The target is a PP2C family protein-serine/threonine phosphatase from Streptomyces bacillaris.

Target sequence: LAYDSGPTANPATTLSRLDRIVQALDGPSMITVVHAVIRRQAPRLWRVTLSNAGHPPPLLIPHDAPPRYLHDLTAPDPPLCVTDAFPRTTFDAVLREGDTLVLYTDGLVETPDTDIGDNLRLLREHTDVLVGRGLPLPTLIRGLLPSVQHRRDDIAVIALQARPEG

Starting nanobody, numbered sequentially along the chain: QVQLQESGGGLVQPGGSLRLSCAASGRVFNIQSMSWFRQAPGKEREFVAVALKVDGEKFYADSVQGRFTVSRDDAKNTVYLQMNSLKPEDTAVYYCAIEIRDDGGDFYDYWGQGTQVTVSS

Predicted complex (target, then binder):
Amino acid sequence: LAYDSGPTANPATTLSRLDRIVQALDGPSMITVVHAVIRRQAPRLWRVTLSNAGHPPPLLIPHDAPPRYLHDLTAPDPPLCVTDAFPRTTFDAVLREGDTLVLYTDGLVETPDTDIGDNLRLLREHTDVLVGRGLPLPTLIRGLLPSVQHRRDDIAVIALQARPEG
Amino acid sequence: QVQLQESGGGLVQPGGSLRLSCAASGRVFNIQSMSWFRQAPGKEREFVAVALKVDGEKFYADSVQGRFTVSRDDAKNTVYLQMNSLKPEDTAVYYCAIEIRDDGGDFYDYWGQGTQVTVSS
């Protein structure tokens, strides 16, 4: 008989708890958040489980395949402070050495005069072009940002890259 | 509660083959991964192979790539490790491990007691 002693906390449960706490403290204020748990499955293999409250779909950049979205546009849970006791969900991804996961706020893909689905397609395609250039990660991320005509204060981008280790 | 039972270990000559089995019993559901690890005397436990639920992916340590094959039979909640072209450095206690996700979505890891594999030189 064998027994391992510790569960890893579910990110969806964590967000549900946070939702209750925030609602109890300040009254209605919409909050978007992604909470991710990363587990090392093998020396060069990680598994990511995340709960997405109101953000656009994360973009996965495999080291050996074209970029793709982790889930479809309609799959995220609502933001915090929008509904009571919403049953929150998770999404899974596998990261191998060299894979990158990009998280971003809707300011990167929402404009008042365009369809968000088209903007998501354009973001994925633009990312594919930049990946094909072999750019270092910081330069790649800068290339995703809009030109000087777009409000940069409304945009945040975070990228996680699986790095080689021993 | 989940119990894991390894079998198939033993003594084999270099170049030989063994097939390890690990059957899970009890409240076994929603298995996310089934893995093999090994530990030689005086060394830290090391990863050998894993079979993931996600897309049925399999992954191997470099030292066993091409020689070992992991597989799972979900109907029997059993993971196998086919070990071919065995070398003396493969001598170790082999452990299976599974990761289960419960109804609330929390992750639990369970480990077997291990089975000895000895490759005599």

All structures and binding outcomes here are computed, and none has been confirmed by measurement.

The first mutant changes the binder's leucine 52 to threonine and arginine 101 to histidine. Its affinity is estimated to be far below that of the starting design, our reference. Leu52, in CDR2, rests against target Gln41, while Arg101, in CDR3, forms a salt bridge with target Asp92 and a hydrogen bond with Thr90. The mutant has no reliable docked structure, so we cannot separate the two effects.

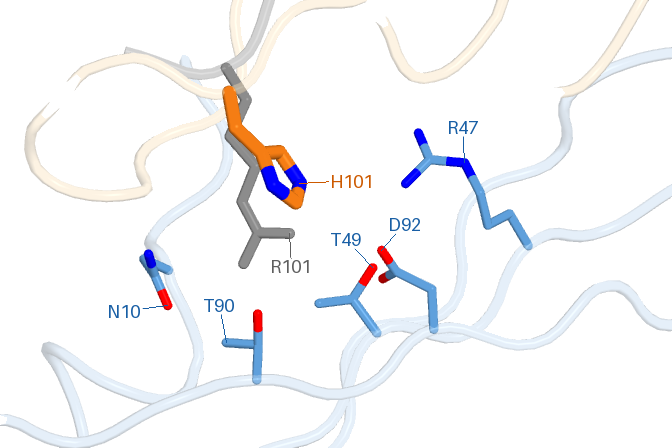
Arginine 101 to histidine near target Thr90 and Asp92, with the old side chain gray, the new one orange and target residues blue. These views use one predicted model apiece and draw its polar contacts as dashes; a bond that most other predictions lack is treated as absent in the text.

Next come glutamine 32 to asparagine, leucine 52 to histidine and aspartate 106 to alanine. Predicted affinity is much lower than the reference's. In CDR1, Gln32 only grazes the target, but Leu52 contacts target Gln41 and Asp106 hydrogen-bonds to the backbone of target Asn10. Again no dependable complex emerges. Both mutants replace Leu52 with something more polar, which is suggestive but unproven as a cause.

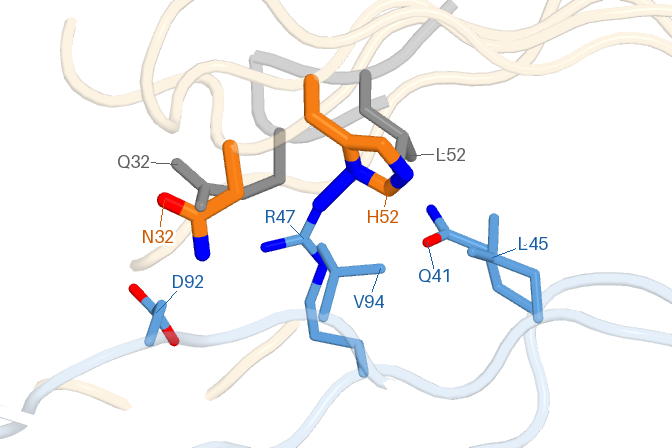
Leucine 52 to histidine and glutamine 32 to asparagine, with target Gln41, Arg47 and Asp92.

With arginine 101 to serine alone, predicted affinity increases. Serine gives up the bonds to target Asp92 and Thr90 and merely brushes Asn10, while binder Glu99 now packs against target Arg39. The salt bridge is evidently dispensable, perhaps because it places a long cation near an arginine-rich surface. This mutant becomes the reference.

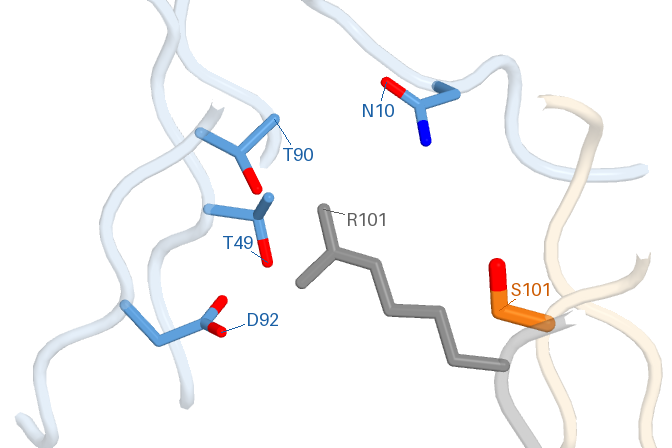
Arginine 101 to serine, with target Asn10, Thr90 and Asp92.

Combining leucine 52 to isoleucine, glycine 104 to serine and phenylalanine 107 to proline is predicted to be detrimental. Residue 52 shifts from target Gln41 to Val94, and residue 104 loses its backbone hydrogen bond to target Thr13. Proline, lacking an amide hydrogen, does not keep Phe107's backbone pairing with target Thr8, and the ring's packing goes too. These losses plausibly outweigh new bonds from binder Ser33 to target Gln41 and binder Asp55 to target Arg68.

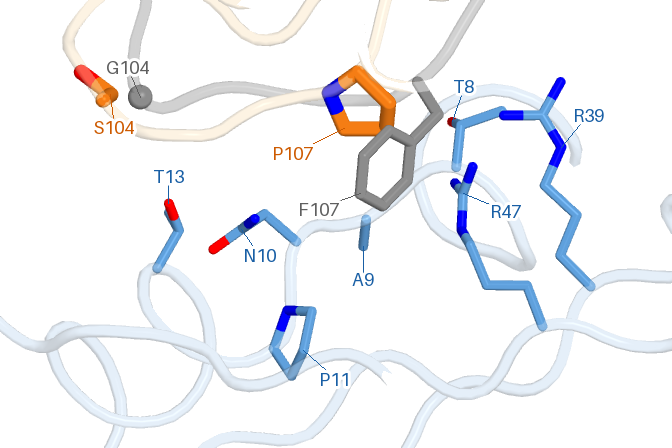
Phenylalanine 107 to proline and glycine 104 to serine, with target Thr8, Thr13 and Arg39.

If we change glutamate 99 to valine, the predicted verdict is severe impairment. This CDR3 carboxylate bridges target Arg39 and Arg47, and with valine the binder finds no convincing placement. A short hydrocarbon cannot compensate those charges, so I read Glu99 as an anchor.

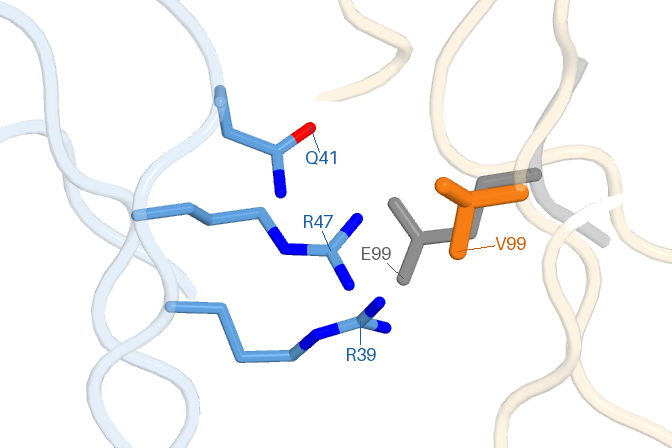
Glutamate 99 to valine, with target Arg39 and Arg47.

For leucine 52 to isoleucine with glycine 104 to tyrosine, affinity is estimated to fall below the reference's. Ile52 packs against target Gln41 and Leu45, Tyr104 keeps the backbone bond to target Thr13, and binder Ser33 and Glu99 gain hydrogen bonds to Gln41. The contacts do not explain the decline.

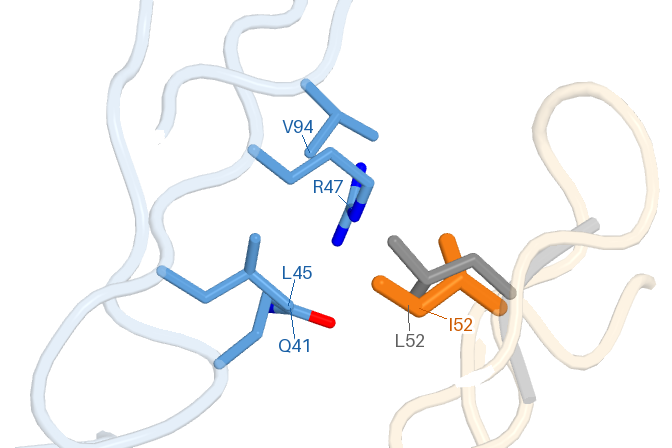
Leucine 52 to isoleucine, with target Gln41, Leu45 and Val94.

Valine 54 to tyrosine, in CDR2, gives lower predicted affinity. Valine sits against target Asp92 and Val94. Tyrosine keeps both, adds Ala93 and hydrogen-bonds to Arg68, while binder Phe107 picks up target Asn10. The ring may be awkward to accommodate, though nothing in the contacts shows a penalty.

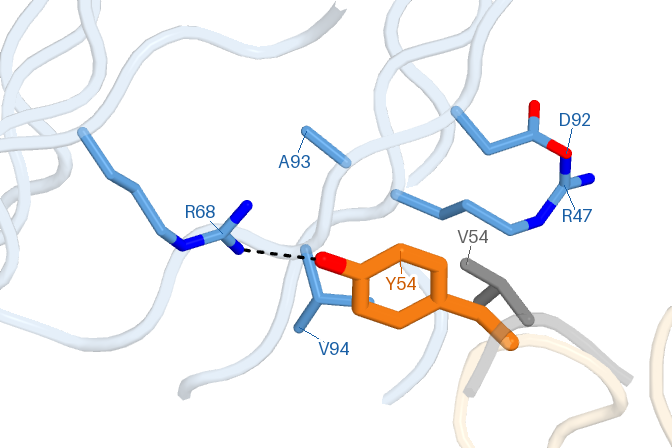
Valine 54 to tyrosine, with target Arg68, Asp92, Ala93 and Val94.

Following aspartate 55 to glutamine, predicted affinity is about maintained. This CDR2 aspartate has no persistent partner, and glutamine only skims target Arg68, as suits a peripheral position. The reference stays.

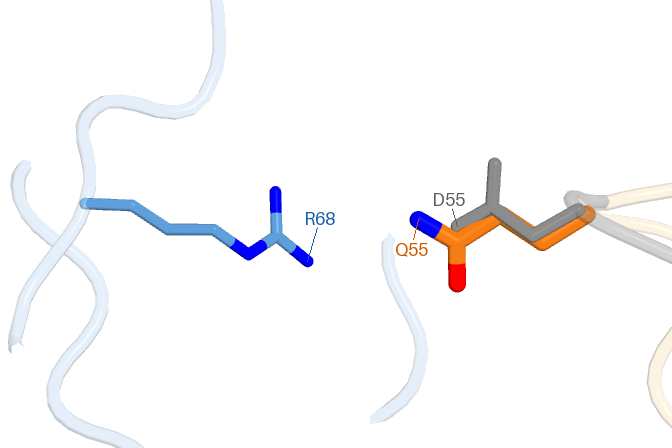
Aspartate 55 to glutamine, with target Arg68.

Changing glycine 105 to valine and phenylalanine 107 to valine is expected to hurt binding. Val107 retains the backbone pairing with target Thr8 but loses the packing against Thr8, Arg39 and Thr49. Where Gly105 grazes target Asn10, valine adds only glancing contacts nearby, and binder Glu99 gains a hydrogen bond to target Gln41. Branched side chains may constrain this loop, but neither change is isolated.

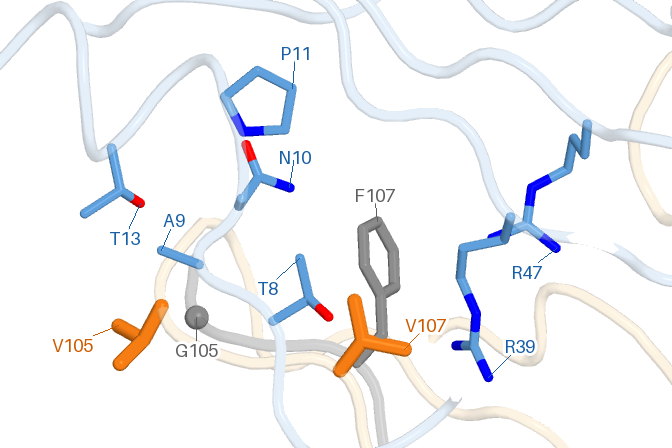
Phenylalanine 107 to valine and glycine 105 to valine, with target Thr8, Asn10 and Arg39.

With aspartate 106 to serine, phenylalanine 107 to threonine and aspartate 109 to glutamine, the computed verdict is a large loss. In the reference these CDR3 residues engage target Ala9, Thr8 and Arg39, respectively; the mutant cannot be placed with confidence. Neutralizing Asp109 removes a salt bridge to Arg39, making it one reasonable suspect.

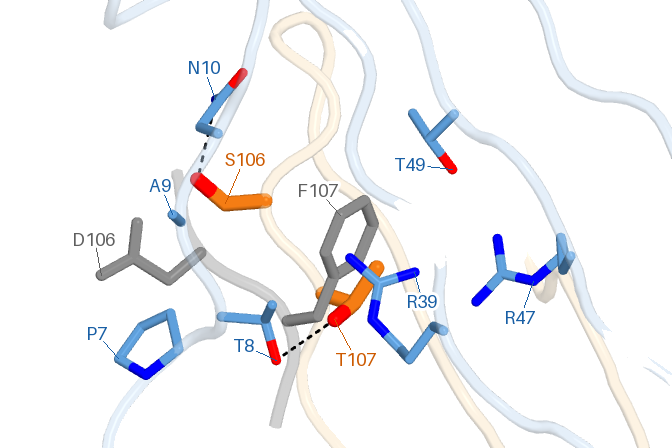
Phenylalanine 107 to threonine and aspartate 106 to serine, with target Thr8, Ala9 and Arg39.

Another mutant carries valine 50 to leucine, aspartate 106 to serine and aspartate 109 to lysine. Its estimated affinity is far below the reference's, and its docking is unresolved. Val50, in CDR2, only brushes target Leu45, whereas lysine 109 would bring positive charge toward target Arg39. Repulsion is plausible, although both mutants that replace Asp109 also carry Ser106.

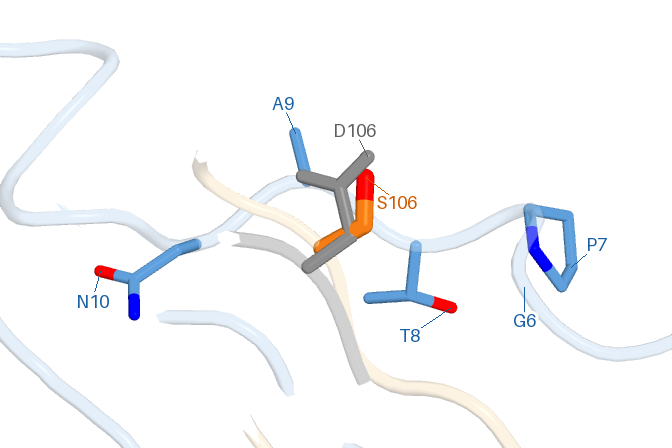
Aspartate 106 to serine, with target Thr8, Ala9 and Asn10.

Leucine 52 to glutamine, phenylalanine 59 to glycine and phenylalanine 107 to leucine together give much lower predicted affinity. Again there is no trustworthy complex. Glycine removes the CDR2 ring covering target Ala42 and Leu45, while the other changes alter side chains contacting target Gln41 and Thr8. The combined loss of packing may be too great.

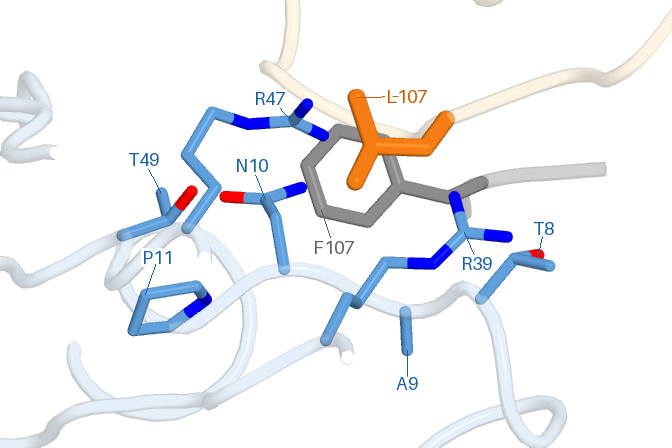
Phenylalanine 107 to leucine, with target Thr8, Arg39 and Thr49.

After aspartate 106 to leucine, phenylalanine 107 to asparagine and tyrosine 108 to tryptophan, computed affinity rises. Leu106 extends that position's packing from target Ala9 to Pro7, and Trp108 also meets Pro7, where tyrosine had no lasting contact. Asn107 loses the ring contacts but keeps the backbone pairing with target Thr8. Binder Gly105 now pairs with the backbone of target Asn10 and takes over Gly104's bond to Thr13. I infer that the loop fits better as a whole, with nonpolar surface suiting the proline. This is the new reference.

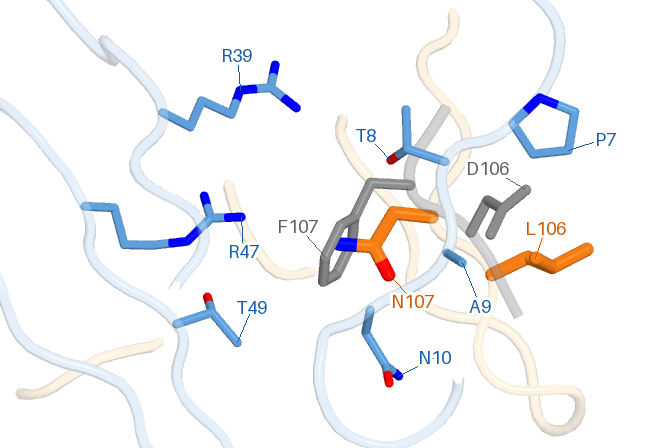
Phenylalanine 107 to asparagine and aspartate 106 to leucine, with target Pro7, Thr8 and Ala9.

Serine 33 to arginine with leucine 52 to methionine is predicted to be strongly detrimental. Met52 keeps the contact with target Gln41 and adds Arg47. In CDR1, Arg33 hydrogen-bonds to Gln41, which serine hardly reaches, but sits close to target Arg39 and Arg47. Binder Glu99 loses its packing against Arg39, and Gly105 its bond to target Thr13. Charge repulsion is the likeliest reading.

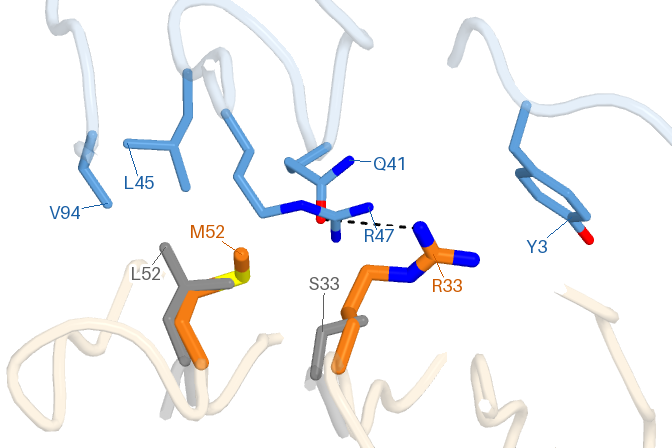
Leucine 52 to methionine and serine 33 to arginine, with target Gln41 and Arg47.

If we introduce glutamate 57 to valine and leucine 106 to tyrosine, the predicted verdict is improvement. In CDR2, Val57 surrenders a salt bridge to target Arg96 and most of the packing against Val94. Tyr106, however, lies along target Pro7, Thr8 and Ala9 and hydrogen-bonds to Arg17, while binder Trp111 gains contact with target Tyr3. A ring with a polar tip seems to suit this site, though the changes are not tested separately. Both are kept.

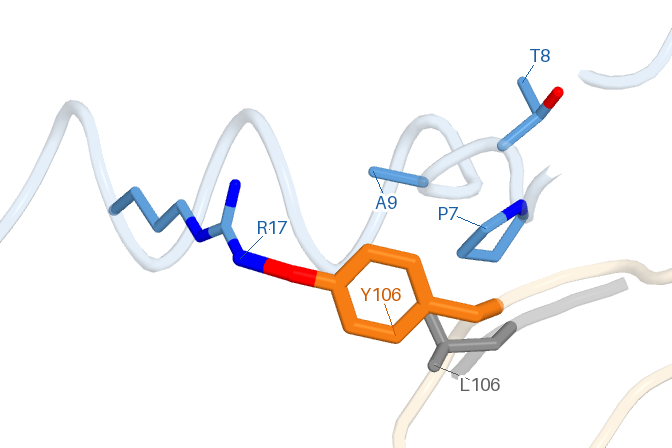
Leucine 106 to tyrosine, with target Pro7, Thr8, Ala9 and Arg17.

That mutant is the best overall, carrying Val57, Ser101, Tyr106, Asn107 and Trp108. Its interface is confidently modelled, and its predicted binding is far better than the starting design's.

Final sequence: QVQLQESGGGLVQPGGSLRLSCAASGRVFNIQSMSWFRQAPGKEREFVAVALKVDGVKFYADSVQGRFTVSRDDAKNTVYLQMNSLKPEDTAVYYCAIEISDDGGYNWDYWGQGTQVTVSS

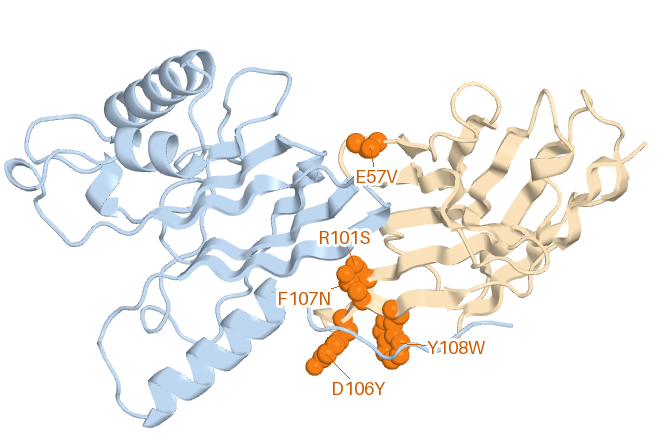
The final complex, with the target pale blue, the binder pale orange and side chains that differ from the start as orange spheres.

The predictions favor acidic residues facing this target's arginines: binder Glu99 against Arg39 and Arg47, probably Asp109 against Arg39, and the untested framework Asp62 against Arg44. They favor a CDR3 that pairs its backbone with target Thr8 and Asn10 through residues 107 and 105, with Tyr106 and Trp108 covering target Pro7. Binder Phe47, Leu52, Val54 and Phe59 supply nonpolar packing over target Gln41 to Leu45 and Val94, and serine is preferred to arginine at 101. The changes to avoid are removing the charge at 99 and enlarging 54 to tyrosine. On evidence from combined changes only, also avoid positive charge at 33 or 109, proline at 107, and replacing Leu52, Phe59 or the glycines at 104 and 105.